# Mutating a minibinder against an AraC-type arabinose-binding domain

The target is an AraC-type arabinose-binding/dimerisation domain-containing protein from Actinomycetes.

Target sequence: MVEELCGRAGSRGGRPGATAVIDNDSAKVVAFEFAEGDELREHAARHPVLIQVIRGRVSFELPDRTVELAPGALLHLTPMLRHAVRALEPTTLTVTMLLPHA

Starting binder sequence: GEEEEEEEIREIVKNFPSDDPELKEILLRHLRELFRILEENEDPDSKKVRRKVKKLKYNAYEEAKKVKGPGSKEAEMIRDILADTYYMSFI

Computed backbone of the complex, before any changes:
């Protein structure tokens, strides 16, 4: 069980920090911690992911639109979909890697 | 690119909470190798990459232990910095 997701990682000054909170053969969940204004520049991930904001708010720039994520929203990024992220306030979010079913 | 990655590496090493130049050199070398592993491989979650990253973290931890001794907080921090940097590739 993960009792608290906030504050497990820390901002690296302009960029978020990341740490795995679940990492085993069936599940991988990474917690990201952003200070306000921290960014991840445009990139793409190999695996599909679910992104949820635990606290705070971020802006995701996608190829065809920009969306804001706050607690209660769920974003599904398909493999290789390019995106950039900017924190609009101090933010904790989770990235859940969607693995092939075992 | 390579220039942006090198800037990130230098910032991580600069912000490392120890002024020990040998520990900073250990961290620098292993961060460079981590980025090389990630650049050479398309899938950061492949068994090949996971094995290479696990070995990289172990080697960095063992080198840092030789500088500060068993149970070193600095050795743990170096290992954890490498792990966290690897996890940045998952988003």
């Amino acid at each position: 069980m993960v009792e608290e997701l906030c504050g497990r990682a820390g901002s690296r000054g302009g960029r978020p920090g990341a740490t795995a909170v679940i990492d085993n053969d069936s599940a991988k969940v990474v917690a990201f911690e952003f200070a306000e204004g921290d960014e991840l520049r445009e990139h793409a991930a190999r695996h599909p992911v679910l992104i949820q904001v635990i606290r705070g708010r971020v802006s995701f720039e996608l190829p065809d639109r920009t969306v804001e994520l706050a607690p209660g929203a769920l974003l599904h990024l398909t493999p290789m979909l390019r995106h950039a992220v900017r924190a609009l306030e101090p933010t904790t979010l989770t990235v859940t890697m969607l693995l092939p079913h075992a | 690119g390579e220039e942006e990655e090198e800037e990130e590496i230098r910032e991580i090493v600069k912000n490392f909470p120890s002024d020990d130049p040998e520990l900073k050199e250990i961290l620098l070398r292993h961060l460079r190798e981590l980025f090389r592993i990630l650049e050479e491989n398309e899938d950061p979650d492949s068994k090949k990459v996971r094995r290479k990253v696990k070995k990289l973290k172990y080697n960095a931890y063992e080198e840092a232990k030789k500088v500060k001794g068993p149970g070193s907080k600095e050795a743990e921090m170096i290992r954890d910095i490498l792990a966290d940097t690897y996890y940045m590739s998952f988003i």

All structures and outcomes here are computed predictions, and none has been tested by experiment.

1. The first candidate makes D84E in the binder's fourth helix, where Asp84 only grazes the target's Arg12 and Ala18. The mutation is predicted to be neutral. The longer glutamate forms a salt bridge with Arg12 and rests against Ala18, but these contacts bring no evident advantage, and the starting design stays.

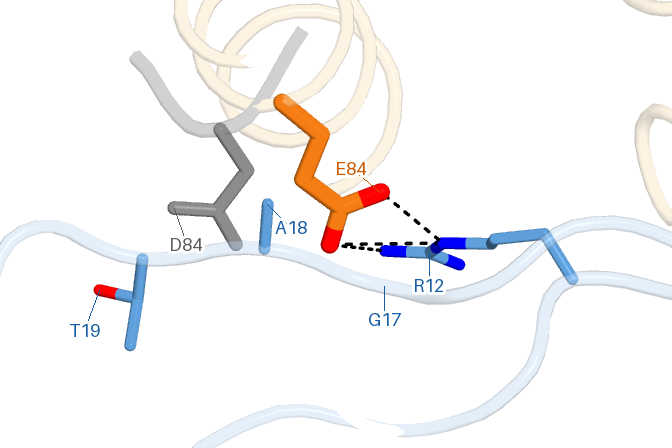
Close-up of D84E near Arg12 and Ala18, with the old side chain gray, the new one orange and target residues blue. The close-ups each come from a single predicted structure, whose polar contacts are dashed; the description keeps to bonds found in a majority of the models.

2. M88A shortens a methionine in the same helix that lies against the target's Pro16, Phe32 and Leu40. The modelled interface improves. Ala88 gives up those contacts, but its backbone hydrogen-bonds to the target's His43, while binder Asp80 gains a salt bridge with Arg12 and Thr85 a hydrogen bond to Arg15. A smaller side chain probably lets the helix settle more closely. This becomes the best design so far.

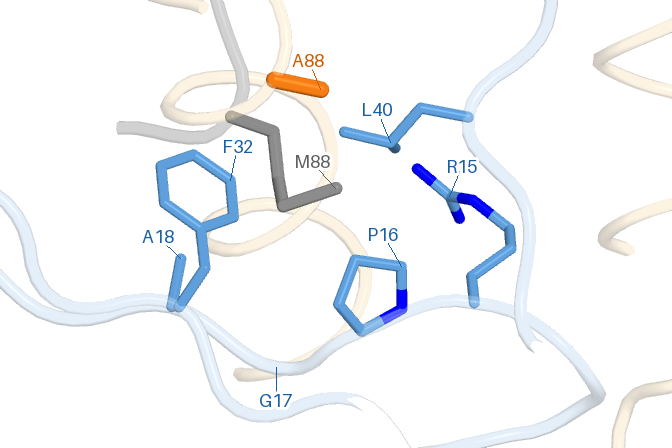
M88A beside the target's Pro16, Phe32 and Leu40.

3. F90I replaces a ring that contacts the target's Lys28 and Met97. The predicted effect is strongly negative. Ile90 keeps only Met97, and the binder's neighbouring Ile91 loses Leu40 and Ile51. Branching close to the backbone, isoleucine may be a poor substitute for a broad ring at this helix end.

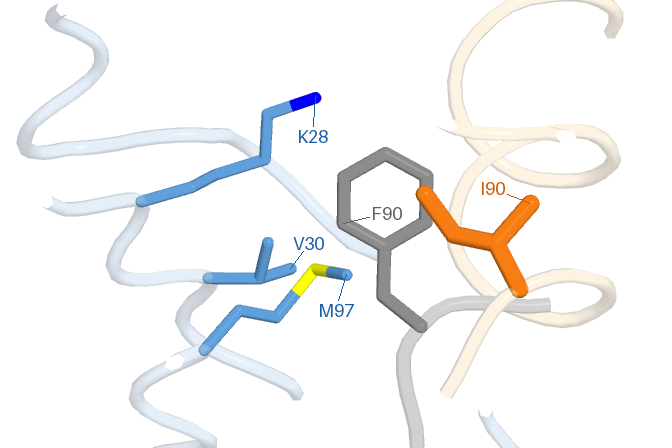
F90I with the target's Lys28, Val30 and Met97.

4. E4G/E8Q alters the first helix, where Glu4 brushes the target's Arg41 and Glu8 leans against it. The modelled interface deteriorates sharply. Gly4 makes no lasting contact, Gln8 only skims the target's Arg15, and binder Thr85 loses its hydrogen bond. Removing negative charge near arginines could be responsible, as could glycine loosening the helix; the pair cannot separate these explanations.

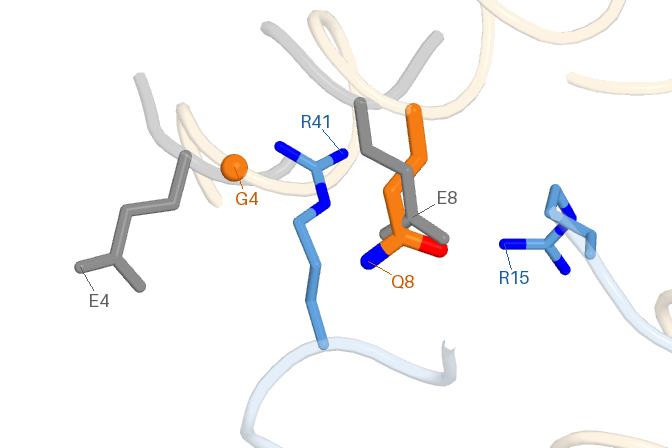
E4G/E8Q near the target's Arg15 and Arg41.

5. E5D shortens a first-helix glutamate that has no persistent contact with the target. The predicted effect is negligible, so the mutation is not kept. Asp5 also stays clear of the target, and preserving the charge at such a position probably disturbs little.

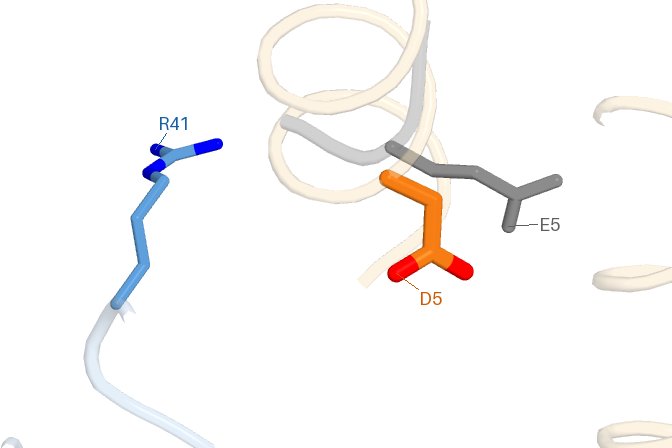
E5D with the target's Arg41.

6. I91M changes the binder's last residue, which nestles among the target's Phe32, Leu40, Ile51 and Val95 and hydrogen-bonds to His83 through its backbone. It is predicted to be beneficial. Met91 trades Ile51 for Phe60 and retains the rest, while binder Phe90 picks up Val30. The flexible, unbranched chain seems to fit this hydrophobic pocket better. The best design so far now carries M88A/I91M.

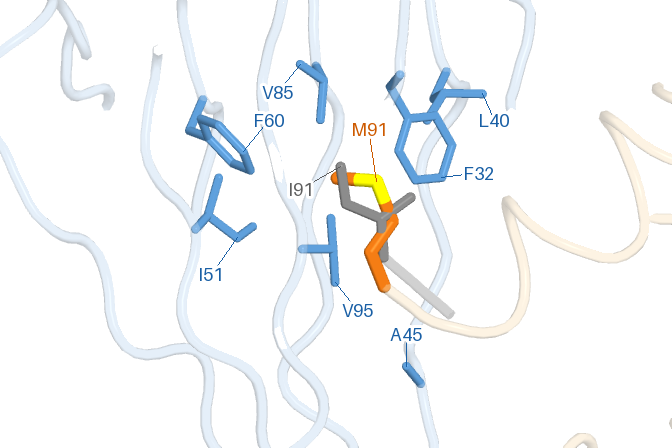
I91M among the target's Phe32, Leu40, Ile51, Phe60 and Val95.

7. With F90L, the binder gives up the ring now resting on the target's Val30 and Met97. The predicted effect is negative. Leu90 reaches only Met97, and binder Thr85 loses its hydrogen bond to Arg15. Like isoleucine, leucine apparently covers less of this surface than phenylalanine.

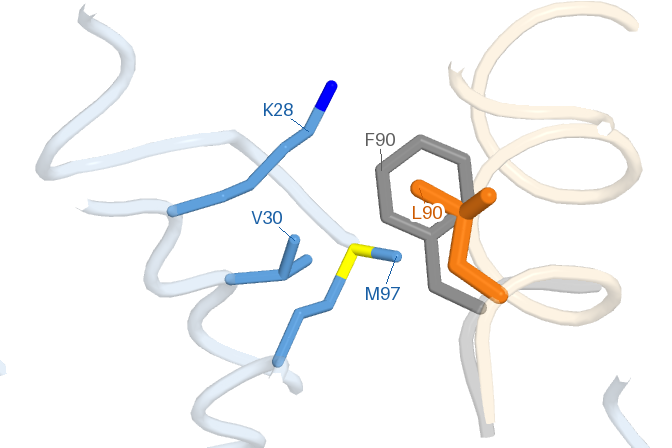
F90L with the target's Lys28, Val30 and Met97.

8. D84E returns in a different setting: Asp84 now forms a salt bridge with the target's Arg12, contacts Gly17 and hydrogen-bonds to the backbone of Ala18. This time the mutation is predicted to be strongly deleterious. Glu84 keeps only the salt bridge, and binder Asp80 loses its hold on Arg12. An extra methylene, harmless when the contact was loose, is probably too much once the fit is snug.

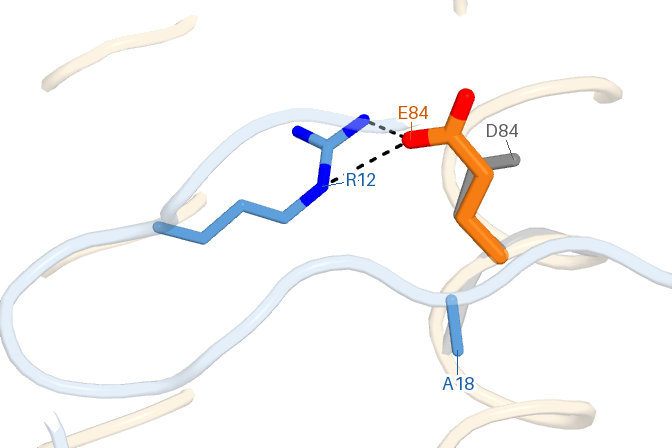
D84E near the target's Arg12 and Ala18, with the old binder laid onto the new pose.

9. I81K puts a positive charge in the fourth helix, where Ile81 lightly touches the target's Arg12 and Arg15. The modelled interface deteriorates markedly. Lys81 finds no stable partner, binder Asp80 loses Arg12, and binder Ile12 loses Arg15. Repulsion from these arginines is plausible, as is the loss of hydrophobic support within the binder.

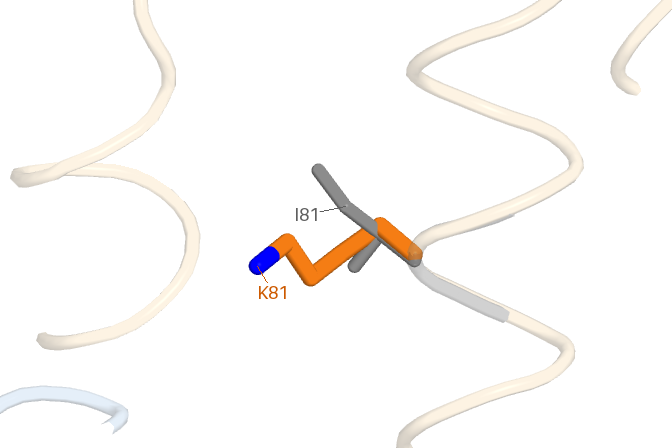
I81K, with the old binder laid onto the new pose and no target residue close enough to be drawn.

10. E4L removes a glutamate that now forms a salt bridge with the target's Arg82. The candidate is predicted to be neutral and is set aside. Leu4 has no regular contact with the target, so that salt bridge appears dispensable, as exposed ion pairs often are.

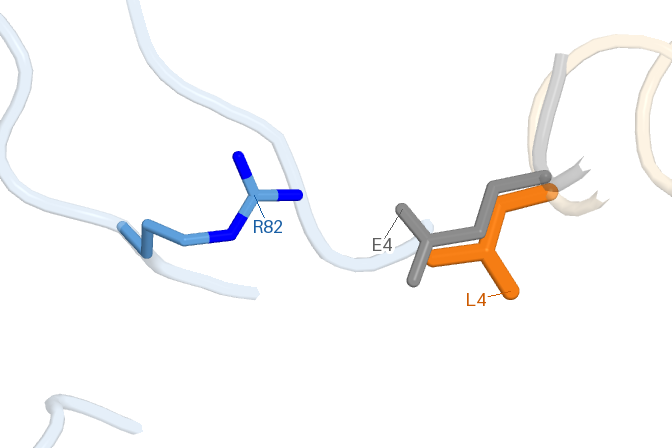
E4L beside the target's Arg82.

11. N15H/I81T changes Asn15, which grazes the target's Gly13, and Ile81, at the fringe of Arg12 and Arg15. The combination is predicted to be deleterious. His15 only skims target residues 12 to 14, Thr81 is out of contact, and the hydrogen bonds from binder Thr85 and Ala88 disappear. Given the lysine result, losing Ile81 may matter, but neither mutation is tested alone.

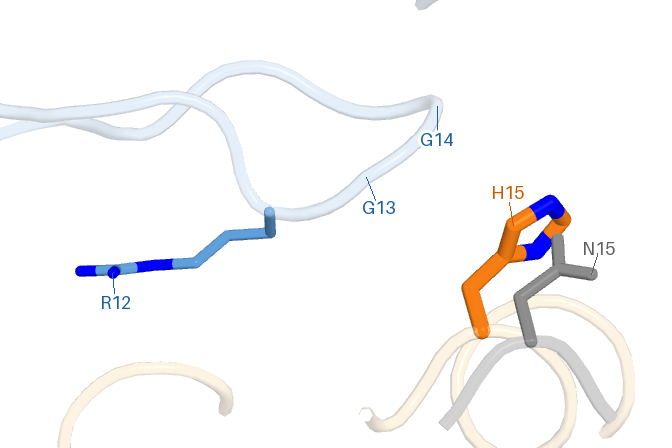
N15H beside the target's Arg12, Gly13 and Gly14.

12. M77Y/F90L replaces Met77, in slight contact with the target's Arg12, and Phe90, which covers Val30 and Met97. The predicted effect is positive. Tyr77 lies against Arg12, Leu90 again holds only Met97, and binder Asp43 and Pro44 gain contact with Arg46. Since F90L alone is unfavorable in the same background, the gain points to tyrosine, whose ring suits arginine's flat, charged end. Both mutations join the best design so far.

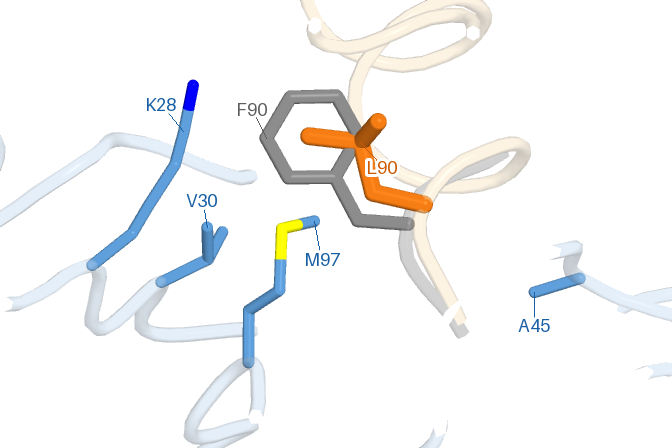
F90L with the target's Lys28, Val30, Ala45 and Met97.

13. Y87L removes a fourth-helix ring that spans the target's strand residues Ala18, Thr19, Ala20 and Val30. The modelled interface deteriorates severely. Leu87 retains only Ala18, and the binder shifts, its first helix exchanging contacts at Gly13, Arg15 and Arg41 for others. The broad ring probably fixes the binder's position on these strands.

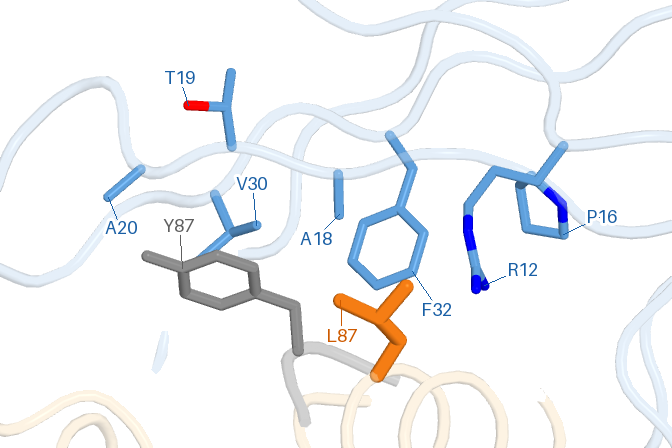
Y87L over the target's Ala18, Thr19, Ala20 and Val30.

14. E42Y enlarges a binder loop residue that makes glancing contact with the target's Arg46. The modelled interface is essentially unchanged, and Glu42 stays. Tyr42 rests against Arg46 and forms a backbone hydrogen bond with it, but binder Asp43 loses its own packing there. One contact may simply replace another.

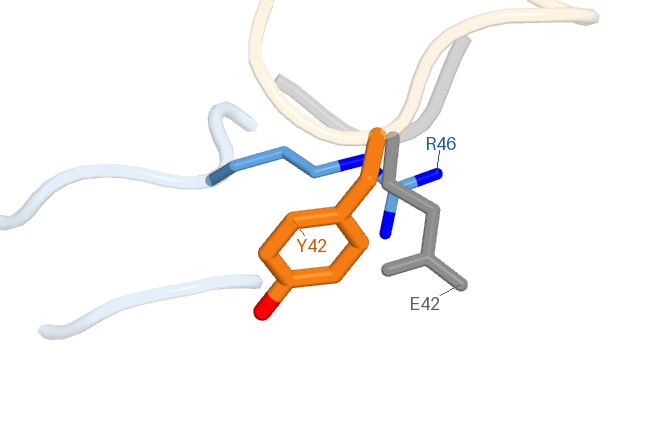
E42Y beside the target's Arg46.

15. I12Q makes a polar residue of the first-helix isoleucine that leans on the target's Arg15. The predicted effect is strongly negative. Gln12 still contacts Arg15 and binder Glu8 gains a salt bridge with it, although Thr85 loses its hydrogen bond. These contacts do not readily explain so large a drop; isoleucine may also brace the binder's helices.

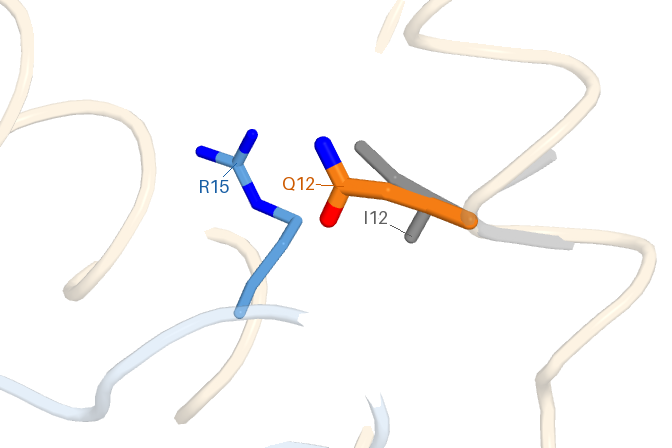
I12Q beside the target's Arg15.

16. R50I/M91G replaces Arg50, whose third-helix position puts it near the like-charged Lys28 of the target, and Met91, which fills the hydrophobic pocket. The pair is predicted to be highly deleterious. Ile50 just brushes Lys28, while Gly91 offers only backbone hydrogen bonds to the target's His43 and His83. The emptied pocket likely outweighs any relief of repulsion, though the mutations are not separated.

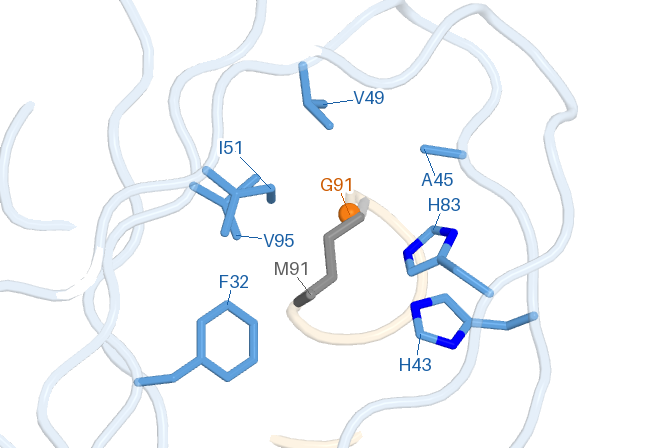
M91G with the target's Phe32, His43, Ile51, His83 and Val95.

The best design overall is candidate 12, carrying M77Y/M88A/F90L/I91M. Its interface is confidently predicted and far better in the model than the starting one.

Final binder sequence: GEEEEEEEIREIVKNFPSDDPELKEILLRHLRELFRILEENEDPDSKKVRRKVKKLKYNAYEEAKKVKGPGSKEAEYIRDILADTYYASLM

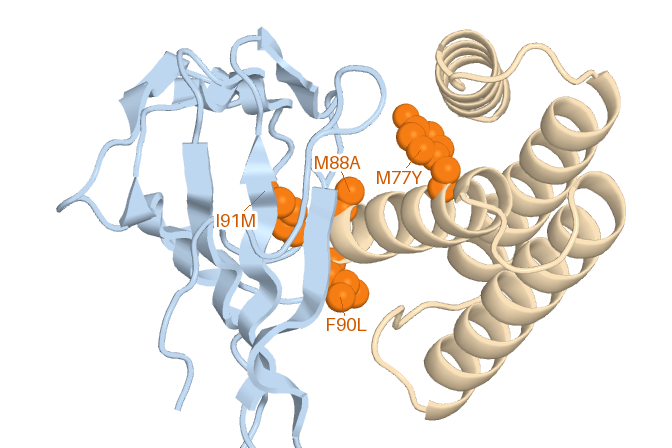
The final complex, with the target pale blue, the binder pale orange and side chains that differ from the start as orange spheres.

The predictions favor a binder that engages this target mainly through its fourth helix and tail. Position 91 wants a hydrophobic side chain in the pocket of target Phe32, Leu40, Phe60 and Val95, with methionine preferred to isoleucine. Position 87 favors tyrosine across the target's strands, and position 88 a small alanine. At position 90, phenylalanine does better than leucine or isoleucine as single substitutions, although leucine is tolerated alongside Tyr77.

Around the target's arginine-bearing loop, the models favor Tyr77, Asp80 and the short Asp84 at Arg12, and Thr85 and Ile12 at Arg15, with isoleucine retained at binder position 81. Binder positions 4, 5 and 42 accept the single substitutions tried without predicted gain. The changes to avoid are a positive charge at 81, a polar residue at 12, a longer acid at 84 once it fits closely, the loss of the ring at 87 and, probably, an empty pocket at 91.